User: How can a small protein cover a mostly helical surface where greasy side chains lie among charged ones, without stranding a charge away from water? The target is a carboxymuconolactone decarboxylase-like domain-containing protein from Pseudomonadota.

Target sequence: MTSRIIFAEIPKGLMSSMIASEGYINKLSFDYKLLELIRVRVSYINQCAYCIDMHIKEALAAGEDIQRLYSVTDWRDTGYYTDLERACLAWAEYITQPNSAEHDEQSLFENLLAFYDKQSIANLSFVVIQINAWNRLMKSCAIEPGSYRVGQH

Starting minibinder, 66 residues: GDDDDDDGLSAAQREADFLEVTYEVLAEVRAGNHSLRFILSAAYTYLEERGLPPEIVAEIKEVLAQ

Predicted starting complex, target first:
Amino acid sequence: MTSRIIFAEIPKGLMSSMIASEGYINKLSFDYKLLELIRVRVSYINQCAYCIDMHIKEALAAGEDIQRLYSVTDWRDTGYYTDLERACLAWAEYITQPNSAEHDEQSLFENLLAFYDKQSIANLSFVVIQINAWNRLMKSCAIEPGSYRVGQH
Amino acid sequence: GDDDDDDGLSAAQREADFLEVTYEVLAEVRAGNHSLRFILSAAYTYLEERGLPPEIVAEIKEVLAQ
């Protein structure tokens, strides 16, 4: 199966805009393993095979436990995640599918306030928005997971 | 090919733009923006298949091996 739009065909202005947003996120003080955990969860929700494969590999390279990665879709039913991680995962699900299921938005926000100020919550929301944008772009281009394995078999 | 004038960019200009973006991403990953590594992986596959500038292909391979 071939891509509908390969990376070389993506307009420069589009890519530069996405890269600038990543540059902003990179200056934030969030724990990198937390961000990769969120990115894996969101990528599963959006069913972006390329993104799932890449972010699992990045998480493992950063020292993440593979059991936590394959269990993250059912994080509510396991004891592998901290209260902070649970609050972030619930928020990430809300941001990703705000009309899916009945979210208690105020309660989700208050759970985050136990760990973060409002500015950090806005920045965390932006991290979630940004991975959603990548997921949807990559999926719309039909980018294949095989390209990912070039990260050295 | 056909329609180069319709999109406002020639094939040569599109390739130059892609290389510029690829160098920008490379610089970001070297500076610690690891979230952009998946873009480098896709760029590497595209460039290697086409035999395009061996210098950038070597740089990407080095960075991704880290």
């Amino acid at each position: 199966m071939t891509s509908r739009i390969i990376f070389a065909e993506i307009p420069k202005g589009l890519m530069s805009s996405m890269i600038a947003s990543e540059g902003y996120i990179n200056k934030l003080s969030f724990d990198y393993k937390l961000l990769e955990l969120i990115r894996v969860r969101v990528s599963y929700i959006n069913q972006c095979a390329y993104c799932i494969d890449m972010h699992i590999k990045e998480a493992l390279a950063a020292g993440e436990d593979i059991q936590r990665l394959y269990s993250v879709t059912d994080w509510r039913d396991t004891g592998y995640y901290t209260d902070l991680e649970r609050a972030c995962l619930a928020w990430a699900e809300y941001i990703t599918q705000p009309n899916s299921a009945e979210h208690d938005e105020q309660s989700l926000f208050e759970n985050l306030l136990a760990f973060y100020d409002k500015q950090s919550i806005a920045n965390l929301s932006f991290v979630v928005i940004q991975i959603n944008a990548w997921n949807r772009l990559m999926k719309s281009c039909a980018i294949e997971p095989g390209s990912y394995r070039v990260g050295q078999h | 090919g056909d329609d180069d004038d319709d999109d406002g960019l020639s094939a040569a200009q599109r390739e130059a733009d892609f290389l510029e973006v690829t160098y920008e991403v490379l610089a970001e990953v070297r500076a610690g923006n690891h979230s952009l590594r998946f873009i480098l992986s896709a760029a590497y596959t595209y460039l290697e298949e086409r035999g395009l500038p061996p210098e950038i292909v070597a740089e990407i391979k080095e960075v991704l091996a880290q």

Reply: In general, it needs matching nonpolar shapes and partners for any polar groups it buries. Every structure and binding effect discussed here is computed, with no measurement behind it. Each mutant is built on and compared with the best design so far, the incumbent.

User: Binder Tyr46, in helix 2, rests on target Ile6 and Ala8. What does Y46L do?

Reply: Predicted binding is about the same, so the starting design stays. Leucine reaches both residues too, suggesting that this contact does not require a ring.

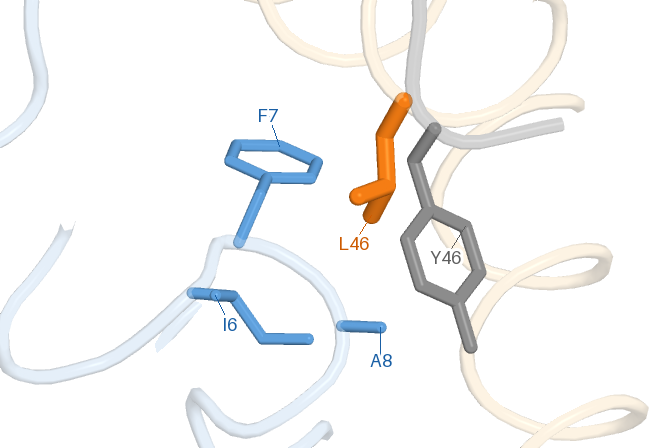
Y46L beside target Ile6, Phe7 and Ala8, with the old side chain gray, the new one orange and target residues blue. Each close-up shows one of several predicted models, with close polar atoms joined by dashes; the discussion ignores those that don't recur across predictions.

User: What about G32A with L36R? The binder's loop residue Gly32 grazes target Asn26, and its Leu36 lies against target Ile19 and Glu22.

Reply: This mutant is expected to be a weaker binder. It has no reliable placement on the target. Arginine may suit the nonpolar Ile19 poorly, but the loop replacement could also contribute.

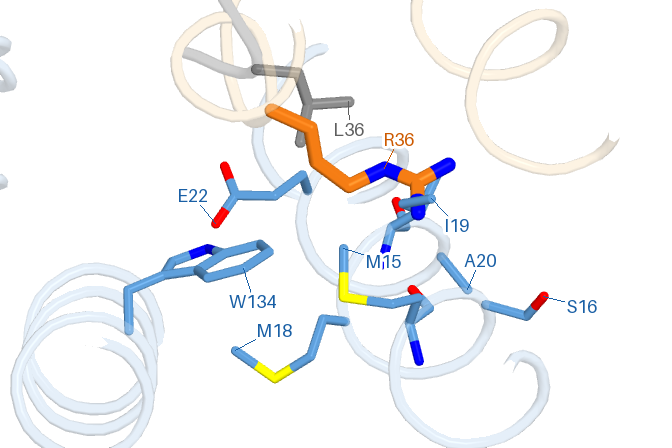
L36R overlaid on the incumbent's pose, near target Met15, Ile19 and Glu22.

User: And E20Q with I39K? Binder Glu20 forms a salt bridge with target Lys12, while binder Ile39 meets target Phe7, Met15 and Trp134.

Reply: A weaker binder is expected, and its position is uncertain. Losing a charge pair and putting lysine among greasy side chains are both plausible costs.

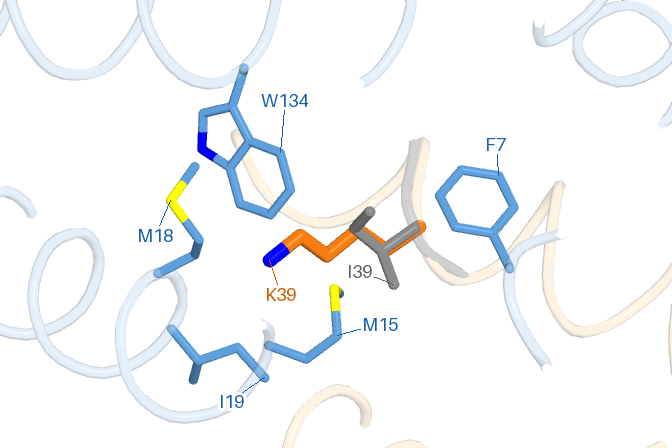
I39K superimposed on the incumbent's pose, with target Phe7, Met15 and Trp134.

User: In binder helix 1, Glu24 leans on target Ile19, and Glu28 skims target Ile19 and Gly23. How do E24D and E28Q fare?

Reply: Together they are expected to make a weaker binder. No dependable pose shows why, though aspartate's shorter reach or the lost charge might matter.

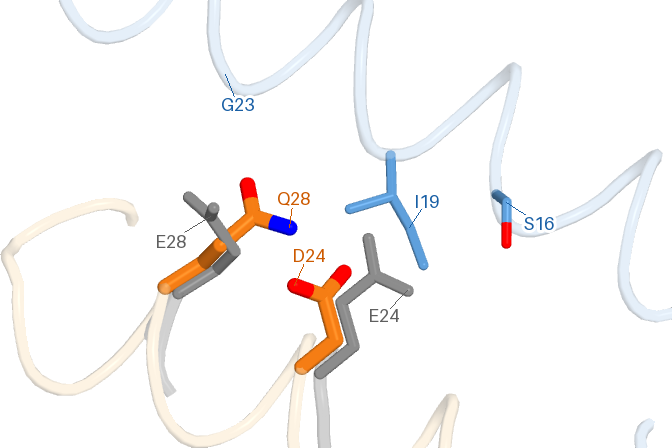
E24D and E28Q overlaid on the incumbent's pose, by target Ser16, Ile19 and Gly23.

User: What follows from F38A with A42P? Binder Phe38 contacts target Tyr50, Met54 and Trp134, and binder Ala42 touches target Phe7 and Tyr50.

Reply: Expected binding hardly changes, and neither replacement is kept. Ala38 retains a backbone hydrogen bond to target Tyr50 but loses Trp134, while Pro42 keeps only Phe7. New backbone hydrogen bonds to target Asn26 and Tyr32 may offset these and other losses.

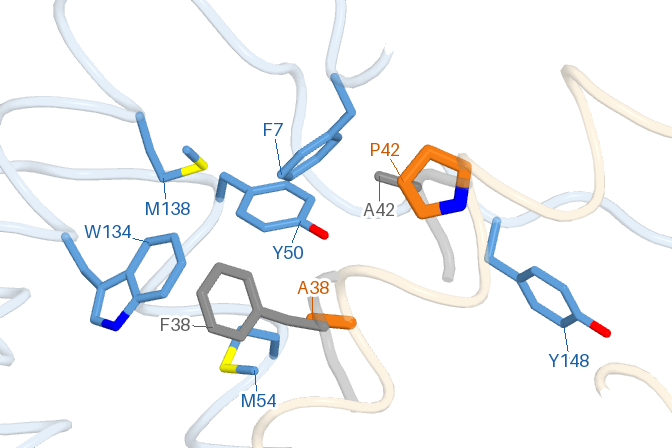
F38A and A42P among target Phe7, Tyr50, Met54 and Trp134.

User: Does G32N alone matter, given that glycine's faint contact with target Asn26?

Reply: It is expected to be a comparable binder, so glycine stays. The pose is too uncertain to assign the asparagine any contacts.

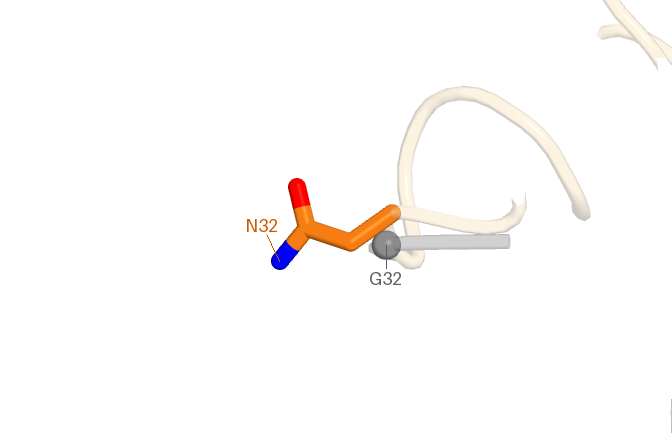
G32N, with no target residue near enough to draw.

User: Suppose F38M comes with S41N. Binder Phe38 sits against target Tyr50, Met54 and Trp134, while binder Ser41 just brushes target Tyr50, Tyr148 and Val150.

Reply: The prediction is a binder of similar strength, leaving the incumbent in place. Methionine keeps the ring's partners and adds target Cys51, while asparagine hydrogen-bonds to Tyr50 and touches Met54. A flexible nonpolar chain can apparently stand in for the ring here.

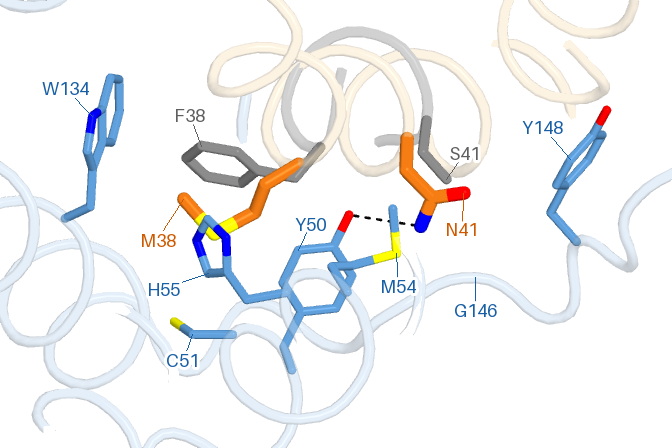
F38M and S41N with target Tyr50, Cys51, Met54 and Trp134.

User: How about F18L with A42L? Binder Phe18, in helix 1, covers target Phe7 and Ala8, and binder Ala42 adjoins target Phe7 and Tyr50.

Reply: Neither a stronger nor a weaker binder is expected, and the pair is dropped. Without a trustworthy pose, contacts cannot explain the tie.

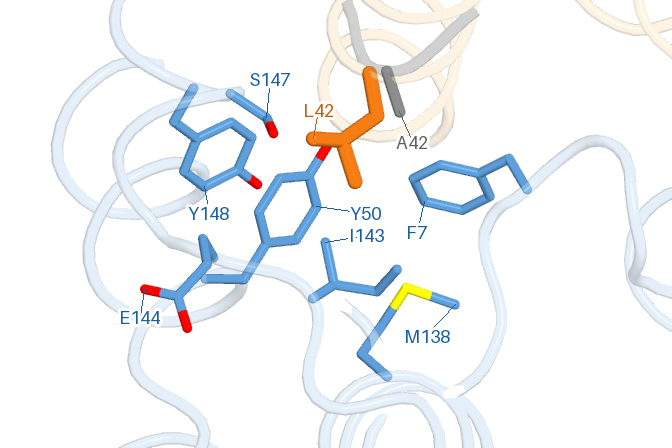
A42L laid over the incumbent's pose, near target Phe7, Tyr50 and Met138.

User: And F18L with S41Q, changing that same ring and the serine lightly touching target Tyr50, Tyr148 and Val150?

Reply: This mutant is expected to be a stronger binder and becomes the incumbent. Gln41 lies against target Tyr148 and hydrogen-bonds to the backbone of Arg149, while Leu18 keeps only target Ala8. Binder Gln66 also gains a backbone hydrogen bond with target Gln152, though binder Phe38 loses its bond to Tyr50. Glutamine's reach toward this target loop may help, but the replacements are not separated.

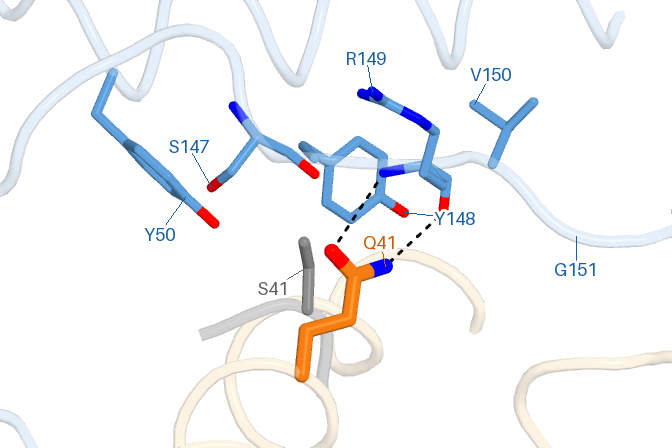
S41Q beside target Tyr50, Tyr148, Arg149 and Val150.

User: Binder Phe38 now touches target Tyr50, Met54, Trp134, Met138 and Tyr148. What does F38K do?

Reply: A far weaker binder is expected, with no settled pose. Lysine probably pays heavily to shed water among these aromatic and sulfur-containing side chains.

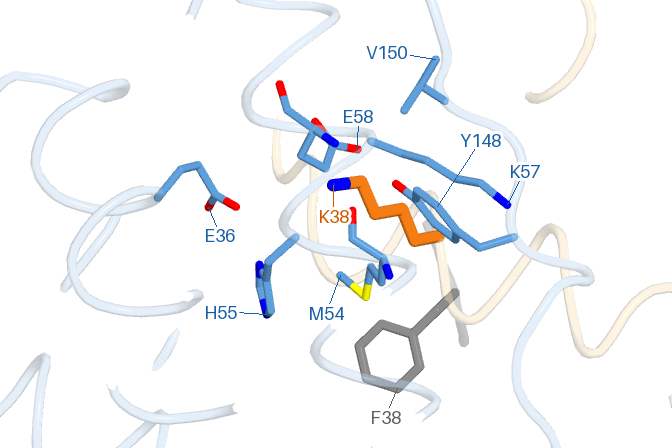
F38K overlaid on the incumbent's pose, with target Met54, Glu58 and Tyr148.

User: In helix 1, binder Val25 presses on target Ile19. What happens with V25A?

Reply: The result is expected to be a stronger binder, so alanine is carried forward. It scarcely reaches Ile19, but binder Leu36 and Ile39 now pack there, and binder Arg14 meets target Glu9. Less bulk may let the helices settle differently.

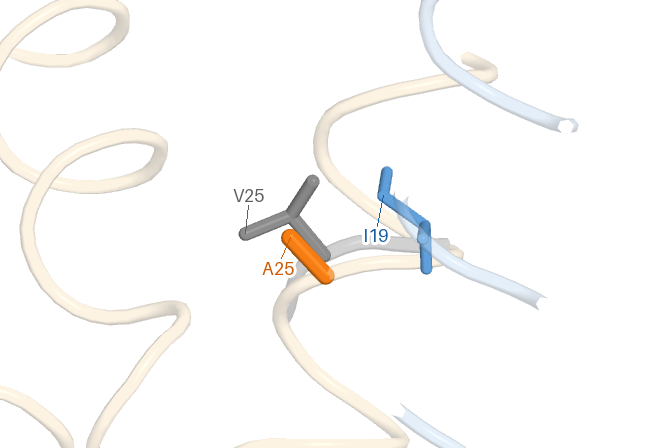
V25A next to target Ile19.

User: Binder Ala31, at the end of helix 1, makes glancing contact with target Asn26. What of A31V?

Reply: It is expected to give a stronger binder and joins the incumbent. Valine's contact with Asn26 is just as marginal, so the contacts leave the gain unexplained.

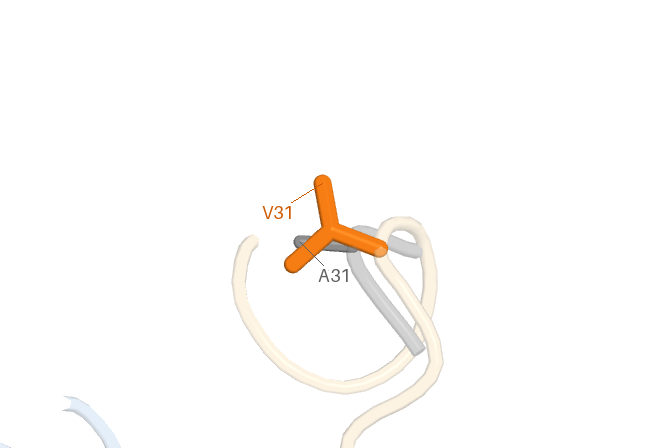
A31V, with no target residue within drawing distance.

User: What about E15D with L18F? Binder Glu15 has no lasting target contact, and binder Leu18 touches target Ala8.

Reply: The expectation is a stronger binder, and both replacements are kept. The restored Phe18 covers target Phe7 as well as Ala8, while Asp15 finds no steady partner. The ring's wider coverage is a plausible reason, although aspartate could contribute.

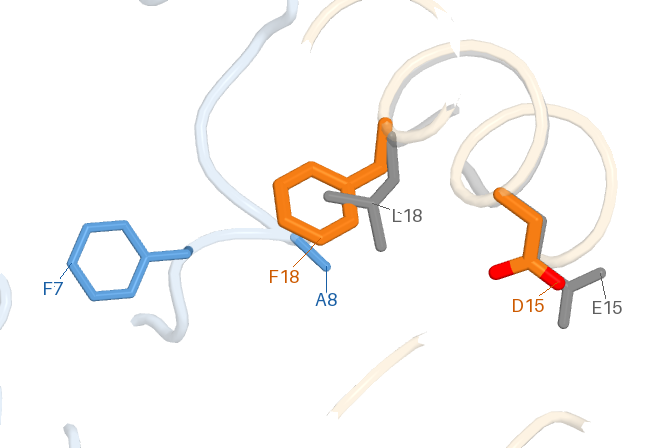
L18F and E15D, with target Phe7 and Ala8.

User: Consider V21A with A25N. Binder Val21 sits on target Lys12 and Met15, and binder Ala25 is at the fringe of target Ile19.

Reply: This is expected to be a much weaker binder, and it cannot be placed with confidence. Trimming valine may leave a gap, while asparagine brings a polar group toward a greasy surface.

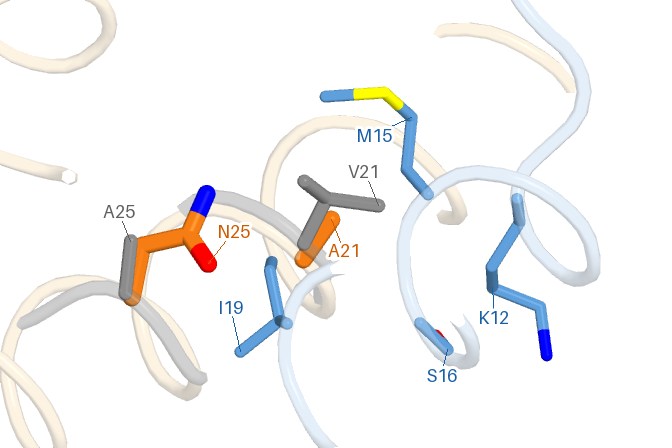
V21A and A25N superimposed on the incumbent's pose, by target Lys12, Met15 and Ile19.

User: And F18N with Y46F? Binder Phe18 covers target Phe7 and Ala8, and binder Tyr46 covers target Ile6 and Ala8.

Reply: The pair is expected to yield a far weaker binder. The modelled pose shifts: Asn18 touches target Ile66 and hydrogen-bonds to its backbone, while Phe46 meets target Leu60. The original patch seems to lose its hold, though neither replacement can be blamed alone.

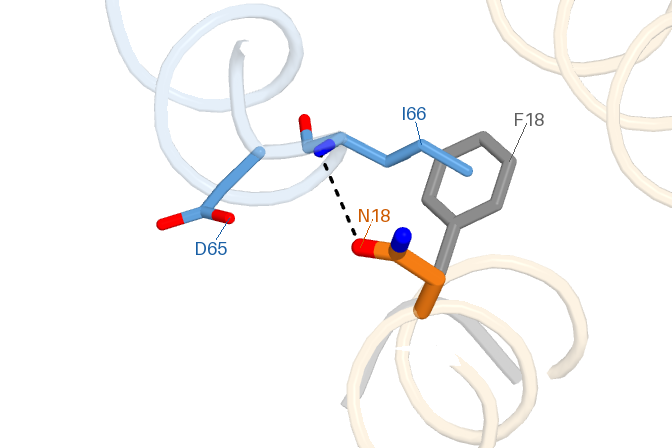
F18N near target Asp65 and Ile66, with the incumbent laid onto the mutant's pose.

User: What do V21Y and L47F do? Binder Val21 contacts target Lys12 and Met15, whereas binder Leu47, in helix 2, has no consistent target partner.

Reply: They are expected to make a stronger binder, which becomes the incumbent. Tyr21 keeps valine's partners, reaches target Ile19 and hydrogen-bonds to the backbone of target Phe7. A ring with a polar tip seems to suit this spot, though Phe47, still without a steady contact, might help indirectly.

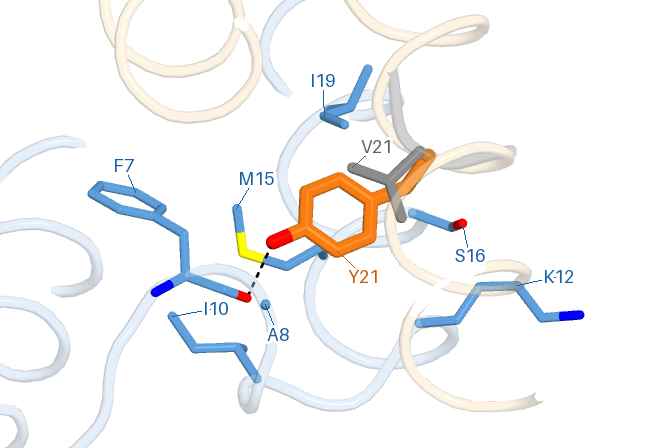
V21Y among target Phe7, Lys12, Met15 and Ile19.

User: How does E20D with F38K fare? Binder Glu20 lies along target Lys12, and binder Phe38 now meets target Phe7, Tyr50, Met54, Trp134 and Tyr148.

Reply: A much weaker binder is expected, with no clear placement. Lysine in that nonpolar cluster could account for the loss, so aspartate's effect remains unknown.

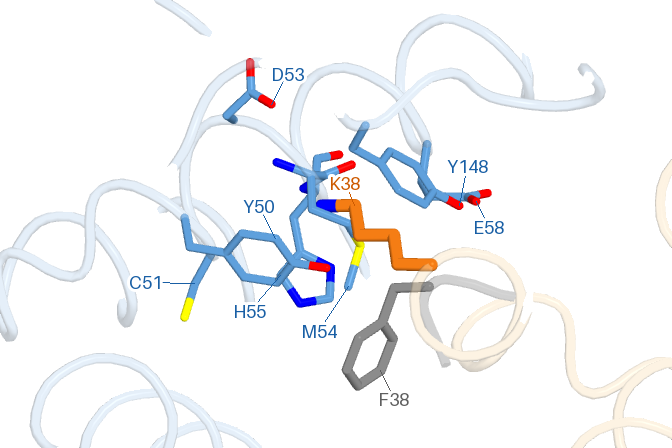
F38K laid over the incumbent's pose, near target Tyr50, Met54 and Tyr148.

User: And F38K alone in this incumbent, where the ring has those same partners?

Reply: It too is expected to be a far weaker binder, again lacking a reliable pose. The loss therefore does not need E20D, and probably reflects trading nonpolar packing for a charge.

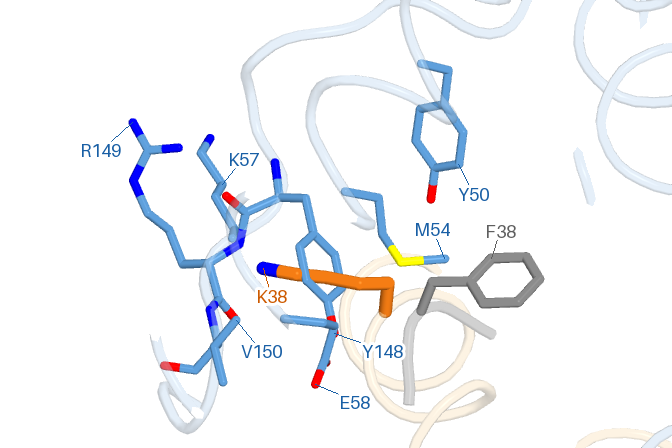
F38K overlaid on the incumbent's pose, beside target Tyr50, Met54, Glu58 and Tyr148.

User: What does F18R do where the binder's ring covers target Phe7 and Ala8?

Reply: This mutant is expected to be a much weaker binder. Arginine keeps only Ala8, and binder Tyr46 loses target Ile6. Leucine also misses Phe7 yet appears in an improved mutant, so arginine's charge or shape is probably part of the cost.

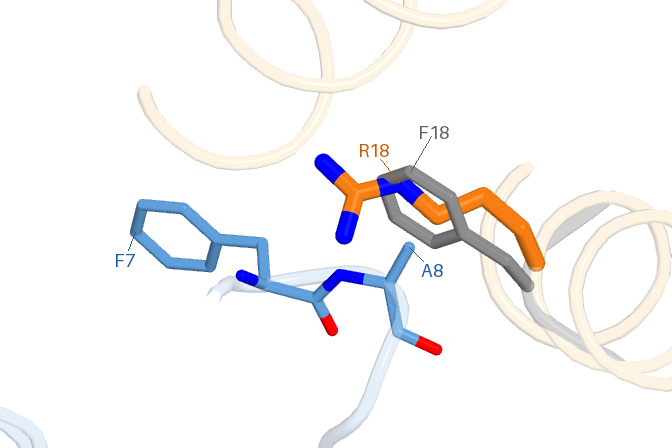
F18R beside target Phe7 and Ala8.

User: Which design comes out best, and what does this target want from a binder?

Reply: The best carries E15D, V21Y, V25A, A31V, S41Q and L47F. It is expected to be a far stronger binder than the start, and its interface is modelled with confidence.

Its sequence: GDDDDDDGLSAAQRDADFLEYTYEALAEVRVGNHSLRFILQAAYTYFEERGLPPEIVAEIKEVLAQ

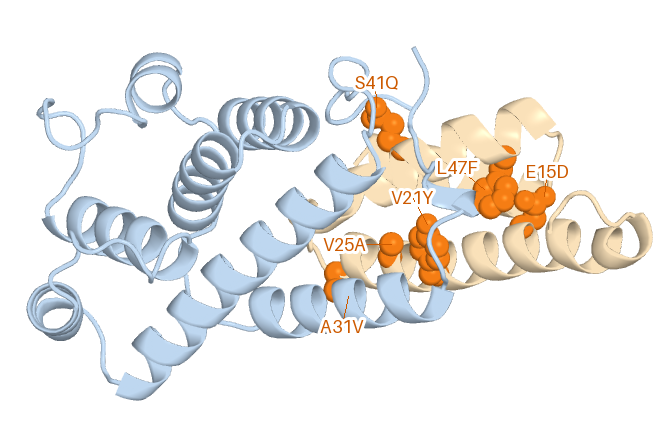
The whole final complex, target pale blue and binder pale orange, with side chains that differ from the start as orange spheres.

The predictions favor a nonpolar center: binder Phe18 over target Phe7 and Ala8, binder Phe38 against target Tyr50, Met54 and Trp134, and binder Leu36 and Ile39 around target Ile19. Size at position 38 seems negotiable, since methionine and alanine each hold level in paired replacements. Position 46 accepts tyrosine or leucine.

In helix 1, they favor a small alanine at 25 and, for unclear reasons, valine at 31. They also favor side chains long enough to hydrogen-bond to the target backbone, with Tyr21 reaching target Phe7 and Gln41 reaching target Arg149, although each arrives with another replacement. Binder Ser35 and Arg37 supply polar partners for target Glu22 and Glu58, but neither is varied.

The clearest things to avoid are lysine at 38 and arginine at 18. Paired replacements also caution, less directly, against positive charges at 36 and 39, asparagine at 18 or 25, and shorter side chains at 21 or 24.